# A Nanobody Against Kinesin Light Chain, Swap by Swap

Target, kinesin light chain: MYGKKGQYEQAIKYYEESLKMNKLVYQDEPHPNVANTFNDLGNVYNAYKQYDQAIKCYEESLMMSKLIYQDEPHPDVAAPLDGLGLAYNAKGQYEMAIKYHEESLKLNKLIYQDEPHPSIADSFNNLGLTYRYKGQYEQAIRYYEESLKINKLIYHIEPHPIVAVSFNNLGLAYRAKGQYDQAINYLIQALKLLS

Starting binder, a nanobody, with residues counted straight along the chain: QVQLQESGGGLVQPGGSLRLSCAASGSTSGIRLMGWYRQVPGKERELVATIISSGKTLFADSARGRFTISRGNAKNTVYLQMNNLKPEDTAVYYCWSRGGFFDSPETWGQGTQVTVSS

Structures and outcomes alike are computed, not measured: a model predicts each interface and scores how binding is likely to change.

1. The first trial makes two swaps, R32E in CDR1 and F101W in CDR3. In the starting design, R32 packs against the target's D28 and forms a salt bridge with it, while F101 packs on target residues P30, M64 and L67. With both swaps in place the binder is far more likely to bind, by the model, so E32 and W101 enter the working design. E32 still packs on D28, but now sets a negative charge near another. W101 packs on D28, M63, M64 and L67, and its side chain hydrogen-bonds to the backbone of D28. The larger, partly polar tryptophan may outweigh the lost salt bridge, though the trial does not separate the two swaps.

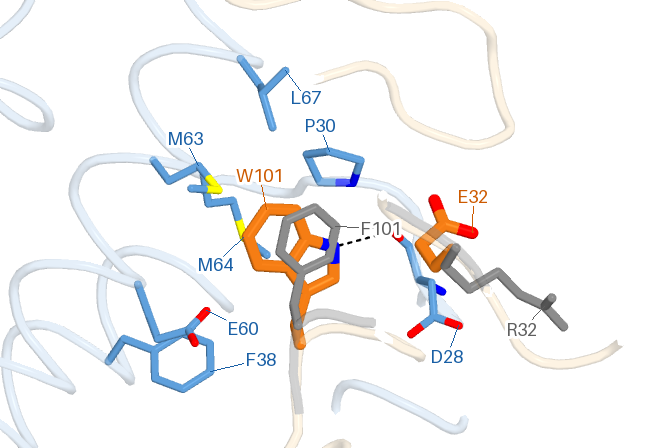
Close-up of R32E and F101W, with the old side chains in gray, the new ones in orange and target residues including D28, M63, M64 and L67 in blue. Dashes in these pictures mark polar contacts in a single prediction; the text goes by what most predictions agree on, which may be fewer bonds.

2. The next trial pairs E32Q with F102L. E32 packs on the target's D28 with like charges close together; F102, in CDR3, packs on target residues L19, N22, K23 and V34. The model finds this variant far less likely to bind, and the working design stays as it was. Q32 keeps its packing on D28 and adds a hydrogen bond to it, and S54 gains one to the target's E29. L102, however, reaches only L19 and K23. A plausible reason is that leucine, smaller than phenylalanine and not aromatic, gives up more contact than the new hydrogen bonds repay.

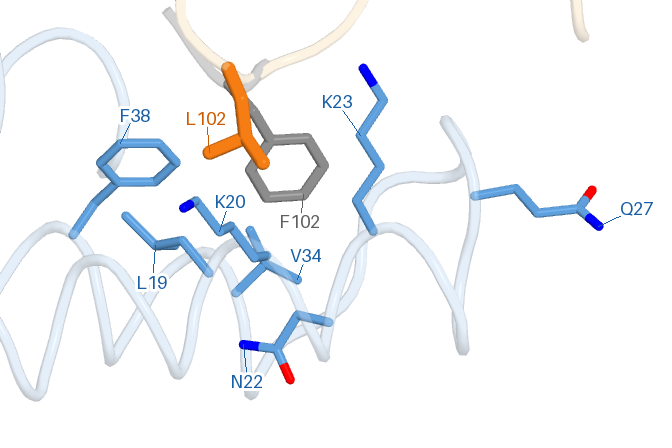
Close-up of F102L, with target residues L19, N22, K23 and V34 among those drawn.

3. This trial combines R98V and F102R, both in CDR3. R98 forms a salt bridge with the target's E60, and F102 has the packing on L19, N22, K23 and V34 described above. By the model, the pair is far less likely to bind, and neither swap is kept. The predicted complex is too uncertain for new contacts to be read from it. Charge offers a likely explanation: valine cannot pair with E60, and R102 would bring a positive charge toward the target's K23.

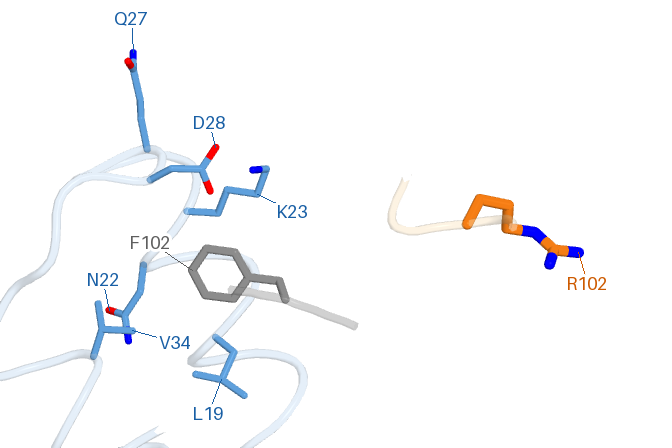
Close-up of F102R, laid onto the earlier design's pose, with target residues L19, N22, K23 and V34 among those drawn.

4. Here E32R comes with K56N, a swap in CDR2. E32 sits against the target's D28, and K56 makes only slight contact with target residues E29 and L67. The result is far less likely to bind, by the model, and the working design is unchanged. No reliable placement emerges, so the new contacts are unknown. N56 lacks the positive charge that could favor E29, which may count against it. R32 is harder to explain, since its charge should suit D28.

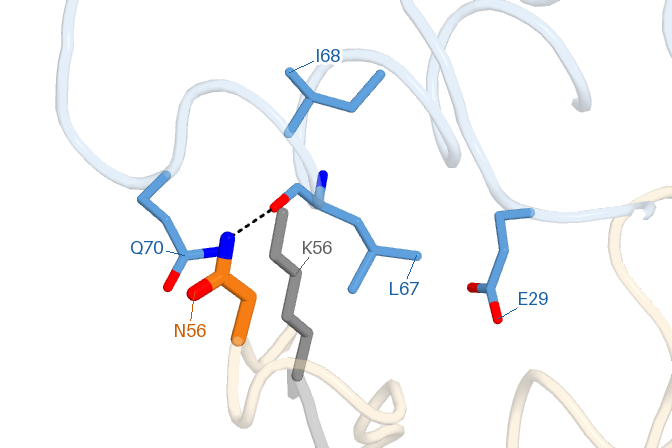
Close-up of K56N, with target residues E29, L67, I68 and Q70 drawn.

5. The swaps now are S54R in CDR2 and F102W in CDR3. S54 only brushes the target's E29, while F102 packs on L19, N22, K23 and V34. The model rates the variant less likely to bind, and both swaps are dropped. R54 does form a salt bridge with E29, as its charge would suggest. W102 packs on target residues E16, L19 and F38, losing N22, K23 and V34. The bulkier tryptophan may fit this spot poorly, and the added salt bridge evidently does not make up the difference.

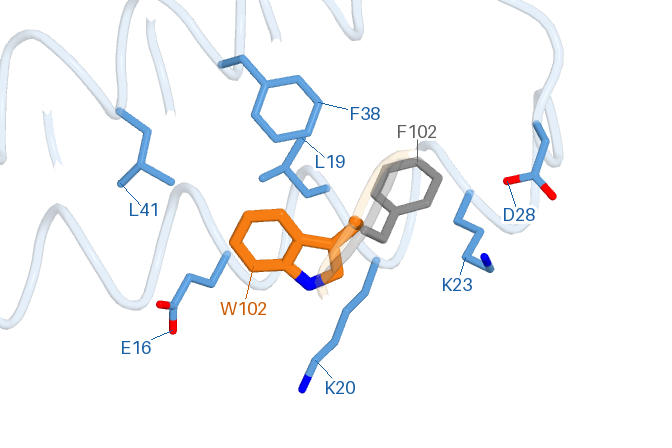
Close-up of F102W, with target residues E16, L19, K23 and F38 among those drawn.

6. F102W appears again, this time beside G100A. G100, in CDR3, lies near the target's D28 with little contact, and F102 packs as before. This combination is far less likely to bind, by the model, so the working design holds. The model does not settle on a dependable arrangement of the two chains. Glycine is the most flexible residue, and even alanine's small side chain may restrict the loop, but W102 could equally be at fault.

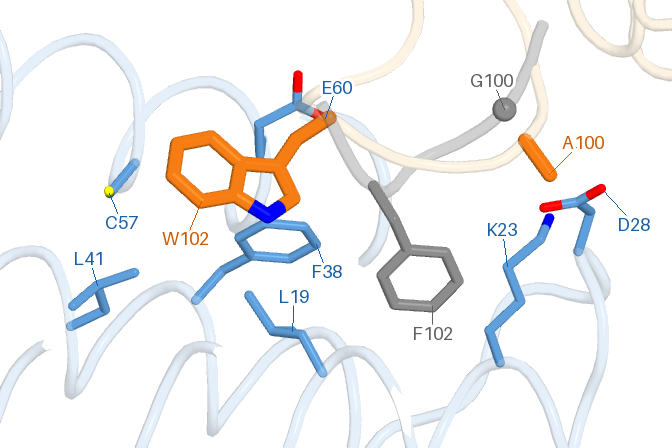
Close-up of G100A and F102W, laid onto the earlier design's pose, with target residues L19, K23, D28 and F38 among those drawn.

7. This trial swaps K56R and W101F. K56 touches target residues E29 and L67 only lightly; W101 packs on D28, M63, M64 and L67 and hydrogen-bonds through its side chain to the backbone of D28. The model calls the double variant less likely to bind, and it is set aside. R56 gains a salt bridge with E29, packing on P30 and a hydrogen bond to the backbone of L67. F101 packs on D28, P30, M64 and L67, and its own backbone hydrogen-bonds to D28. Phenylalanine's side chain cannot form tryptophan's hydrogen bond, a probable cost that the gains at 56 do not cover.

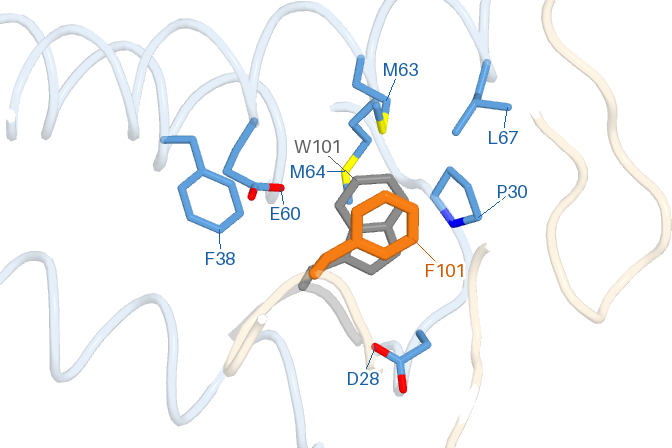
Close-up of W101F, with target residues D28, P30, M63, M64 and L67 among those drawn.

8. Next come L58Y in CDR2 and G100T in CDR3. L58 packs on target residues M63, K66 and L67, whereas G100 has only a slight contact with D28. The pair is far less likely to bind, by the model, and is not carried forward. With no trustworthy pose, its contacts cannot be described. Tyrosine is larger than leucine and threonine larger than glycine, so crowding at either position is a reasonable guess.

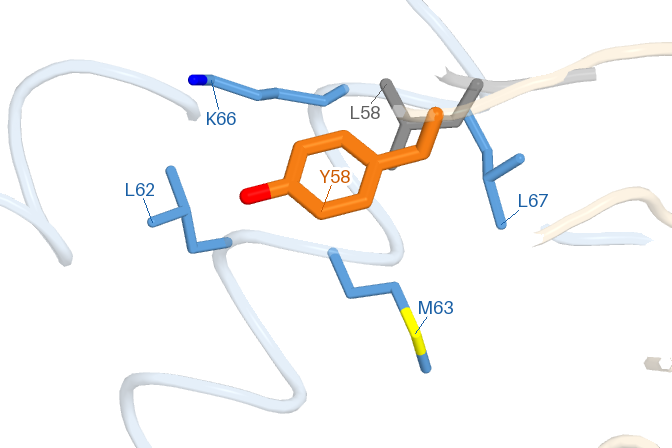
Close-up of L58Y, with target residues L62, M63, K66 and L67 drawn.

9. L33I, in CDR1, is tried with R98Y. L33 makes little contact with the target's M63, and R98 holds its salt bridge with E60. Again the model judges the variant far less likely to bind, and the working design remains in place. The predicted interface is too unsure to interpret. Tyrosine carries no positive charge to pair with E60, which may matter more than the modest change from leucine to isoleucine.

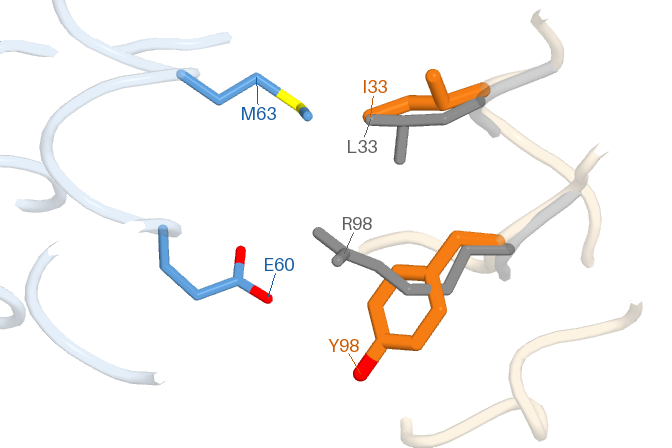
Close-up of R98Y and L33I, laid onto the earlier design's pose, with target residues E60 and M63 drawn.

10. A single swap follows: L33Y, at the CDR1 position that only grazes the target's M63. On its own it leaves the binder less likely to bind, by the model, so L33 stays. Y33 itself packs on M63 and L67, and F102 gains the target's F38. Yet W101 loses its packing on M63 and L67, along with its hydrogen bond to the backbone of D28. The larger tyrosine may displace W101 from ground the two would share.

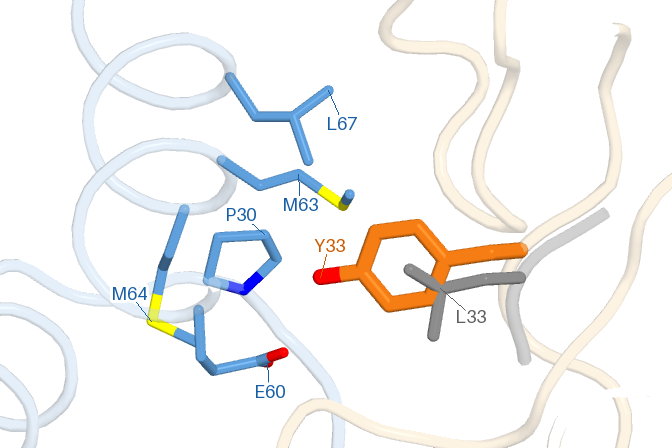
Close-up of L33Y, with target residues P30, E60, M63, M64 and L67 drawn.

11. Two CDR3 swaps are made together, W96Y and G99Y. W96 packs on the target's M63, and G99 sits by D28 with minimal contact. The model sees essentially no change in how likely the binder is to bind, and the working design is left alone. Y96 now touches M63 only slightly, and Y99 does no more at D28 than glycine did. Both positions may contribute little here, although offsetting effects cannot be excluded.

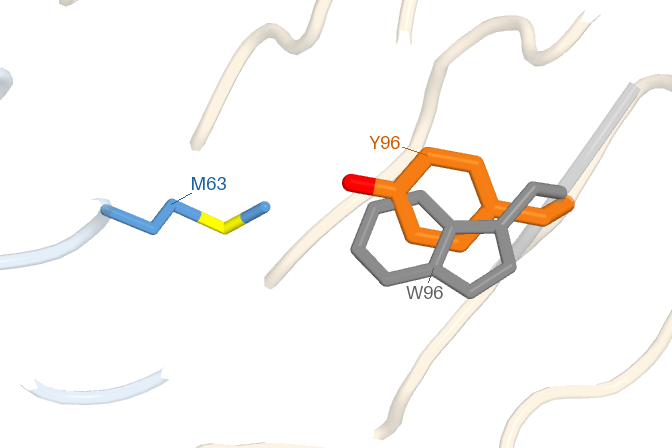
Close-up of W96Y, with target residue M63 drawn.

12. E32R and L58Y are now combined. E32 packs on the target's D28 despite the like charges, and L58 packs on M63, K66 and L67. The outcome is far less likely to bind, by the model, and both swaps are discarded. No confident complex is available to show where the new side chains go. The bulk of Y58 could be a problem, while R32's charge should favor D28, so charge alone does not account for the result.

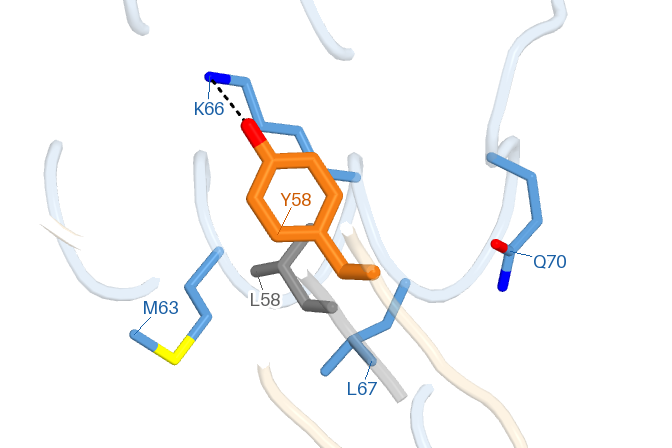
Close-up of L58Y, with target residues M63, K66, L67 and Q70 drawn.

13. L58A is tested by itself, replacing the leucine that packs on target residues M63, K66 and L67. The model finds the binder more likely to bind, and A58 joins E32 and W101 in the working design. A58 keeps its packing on K66 and L67 but gives up M63, which L47 and T50 now pack against. E46 also gains a salt bridge with the target's K99. The smaller alanine probably makes room for these neighbors to engage.

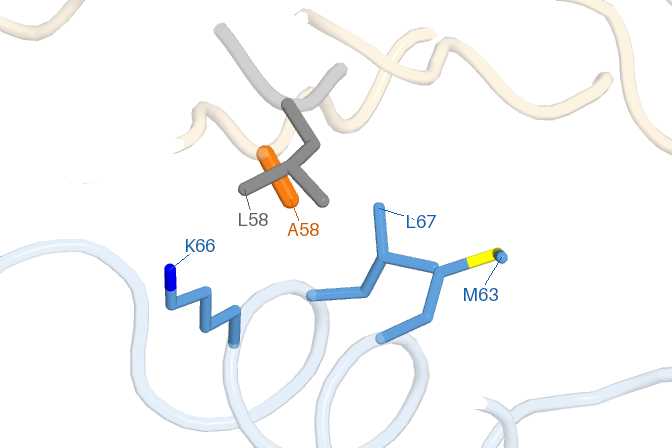
Close-up of L58A, with target residues M63, K66 and L67 drawn.

14. L33Y returns, now with F102D. L33 barely meets the target's M63, and F102 packs on L19, N22, K23 and V34. Together the swaps make the binder more likely to bind, by the model, and both are carried forward. Y33 packs on M63 and L67. D102 packs on K23 and forms a salt bridge with it, though its negative charge also lies near D28. K56 gains a salt bridge with E29. W101 gains L19 and N22 but loses M63 and both hydrogen bonds to D28. Opposite charges at D102 and K23 probably help; how much Y33 adds is unresolved.

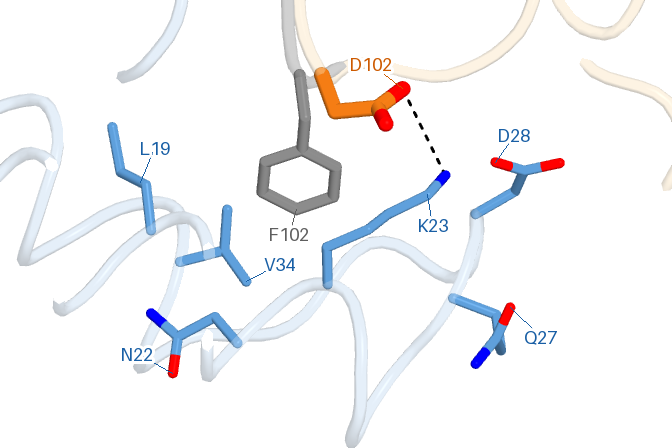
Close-up of F102D, with target residues L19, N22, K23, D28 and V34 among those drawn.

15. G100D is tried alone, at a glycine that lightly touches the target's K23 and D28. The model makes it far less likely to bind, so G100 is retained. The new contacts cannot be read with any confidence. Aspartate could in principle pair with K23, but it would also bring negative charge toward D28 and give the loop a side chain it lacked; either may be the cause.

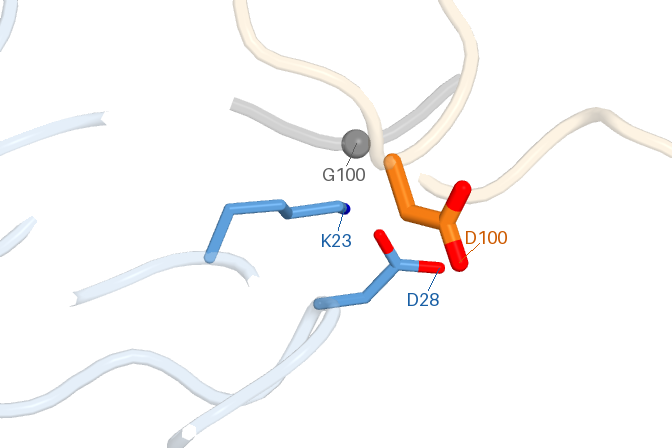
Close-up of G100D, laid onto the earlier design's pose, with target residues K23 and D28 drawn.

16. This trial makes the swaps K56I and D102F. K56 has a salt bridge with the target's E29 and packs on L67 and Q70; D102 packs on K23 and pairs with its charge. The variant is far less likely to bind, by the model, and the working design keeps K56 and D102. I56 packs only on L67, and F102 on L19 and F38. Both replacements are uncharged, so the loss of two salt bridges is a likely reason, with the shares of each unknown.

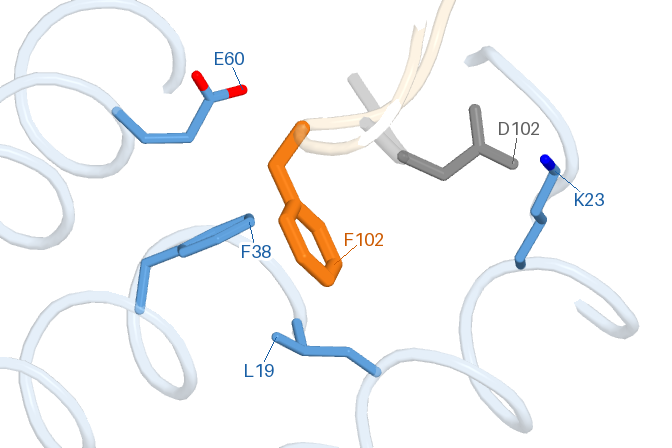
Close-up of D102F, with target residues L19, K23, F38 and E60 drawn.

The best design is therefore the one reached in trial 14, with R32E, L33Y, L58A, F101W and F102D; the model rates it far more likely to bind than the start: QVQLQESGGGLVQPGGSLRLSCAASGSTSGIEYMGWYRQVPGKERELVATIISSGKTAFADSARGRFTISRGNAKNTVYLQMNNLKPEDTAVYYCWSRGGWDDSPETWGQGTQVTVSS

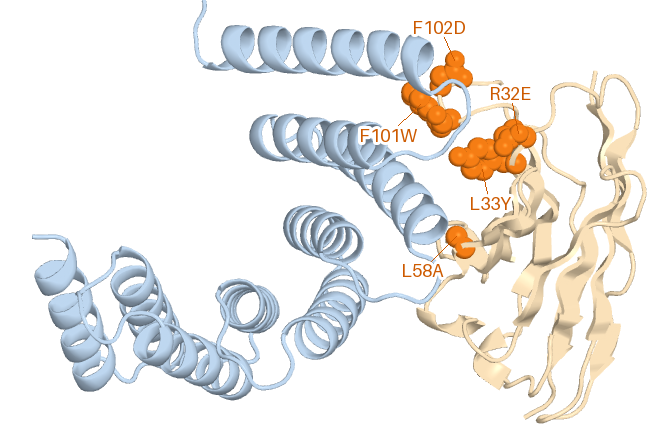
The whole final complex, with the target in pale blue, the binder in pale orange and the side chains that differ from the start as orange spheres.

What does this target want from a binder? The predictions favor a broad aromatic residue at the center of CDR3: W101 ends up packed on the target's L19, N22, K23, D28, V34, F38 and M64. Around it they favor matched charges, with R98 facing E60, D102 facing K23 and K56 facing E29. Both replacements at 98 do badly, but always beside another swap. A salt bridge is no guarantee either, since R54 and R56 each form one in variants that lose ground.

Position 58 favors a small side chain. Alanine helps on its own, whereas tyrosine appears only in failing pairs. Position 100 is best left as glycine: aspartate alone is strongly disfavored, and alanine and threonine fare badly in company. Tyrosine at 33 depends on its surroundings, hurting alone in one design and belonging to a successful pair in a later one. Position 96 seems tolerant, at least when changed together with 99.

E32 remains a puzzle. The predictions keep it despite D28's like charge, but no trial tests it alone. The things to avoid, then, are bulk at 58, any side chain at 100, and the loss of charge partners for E60, K23 and E29.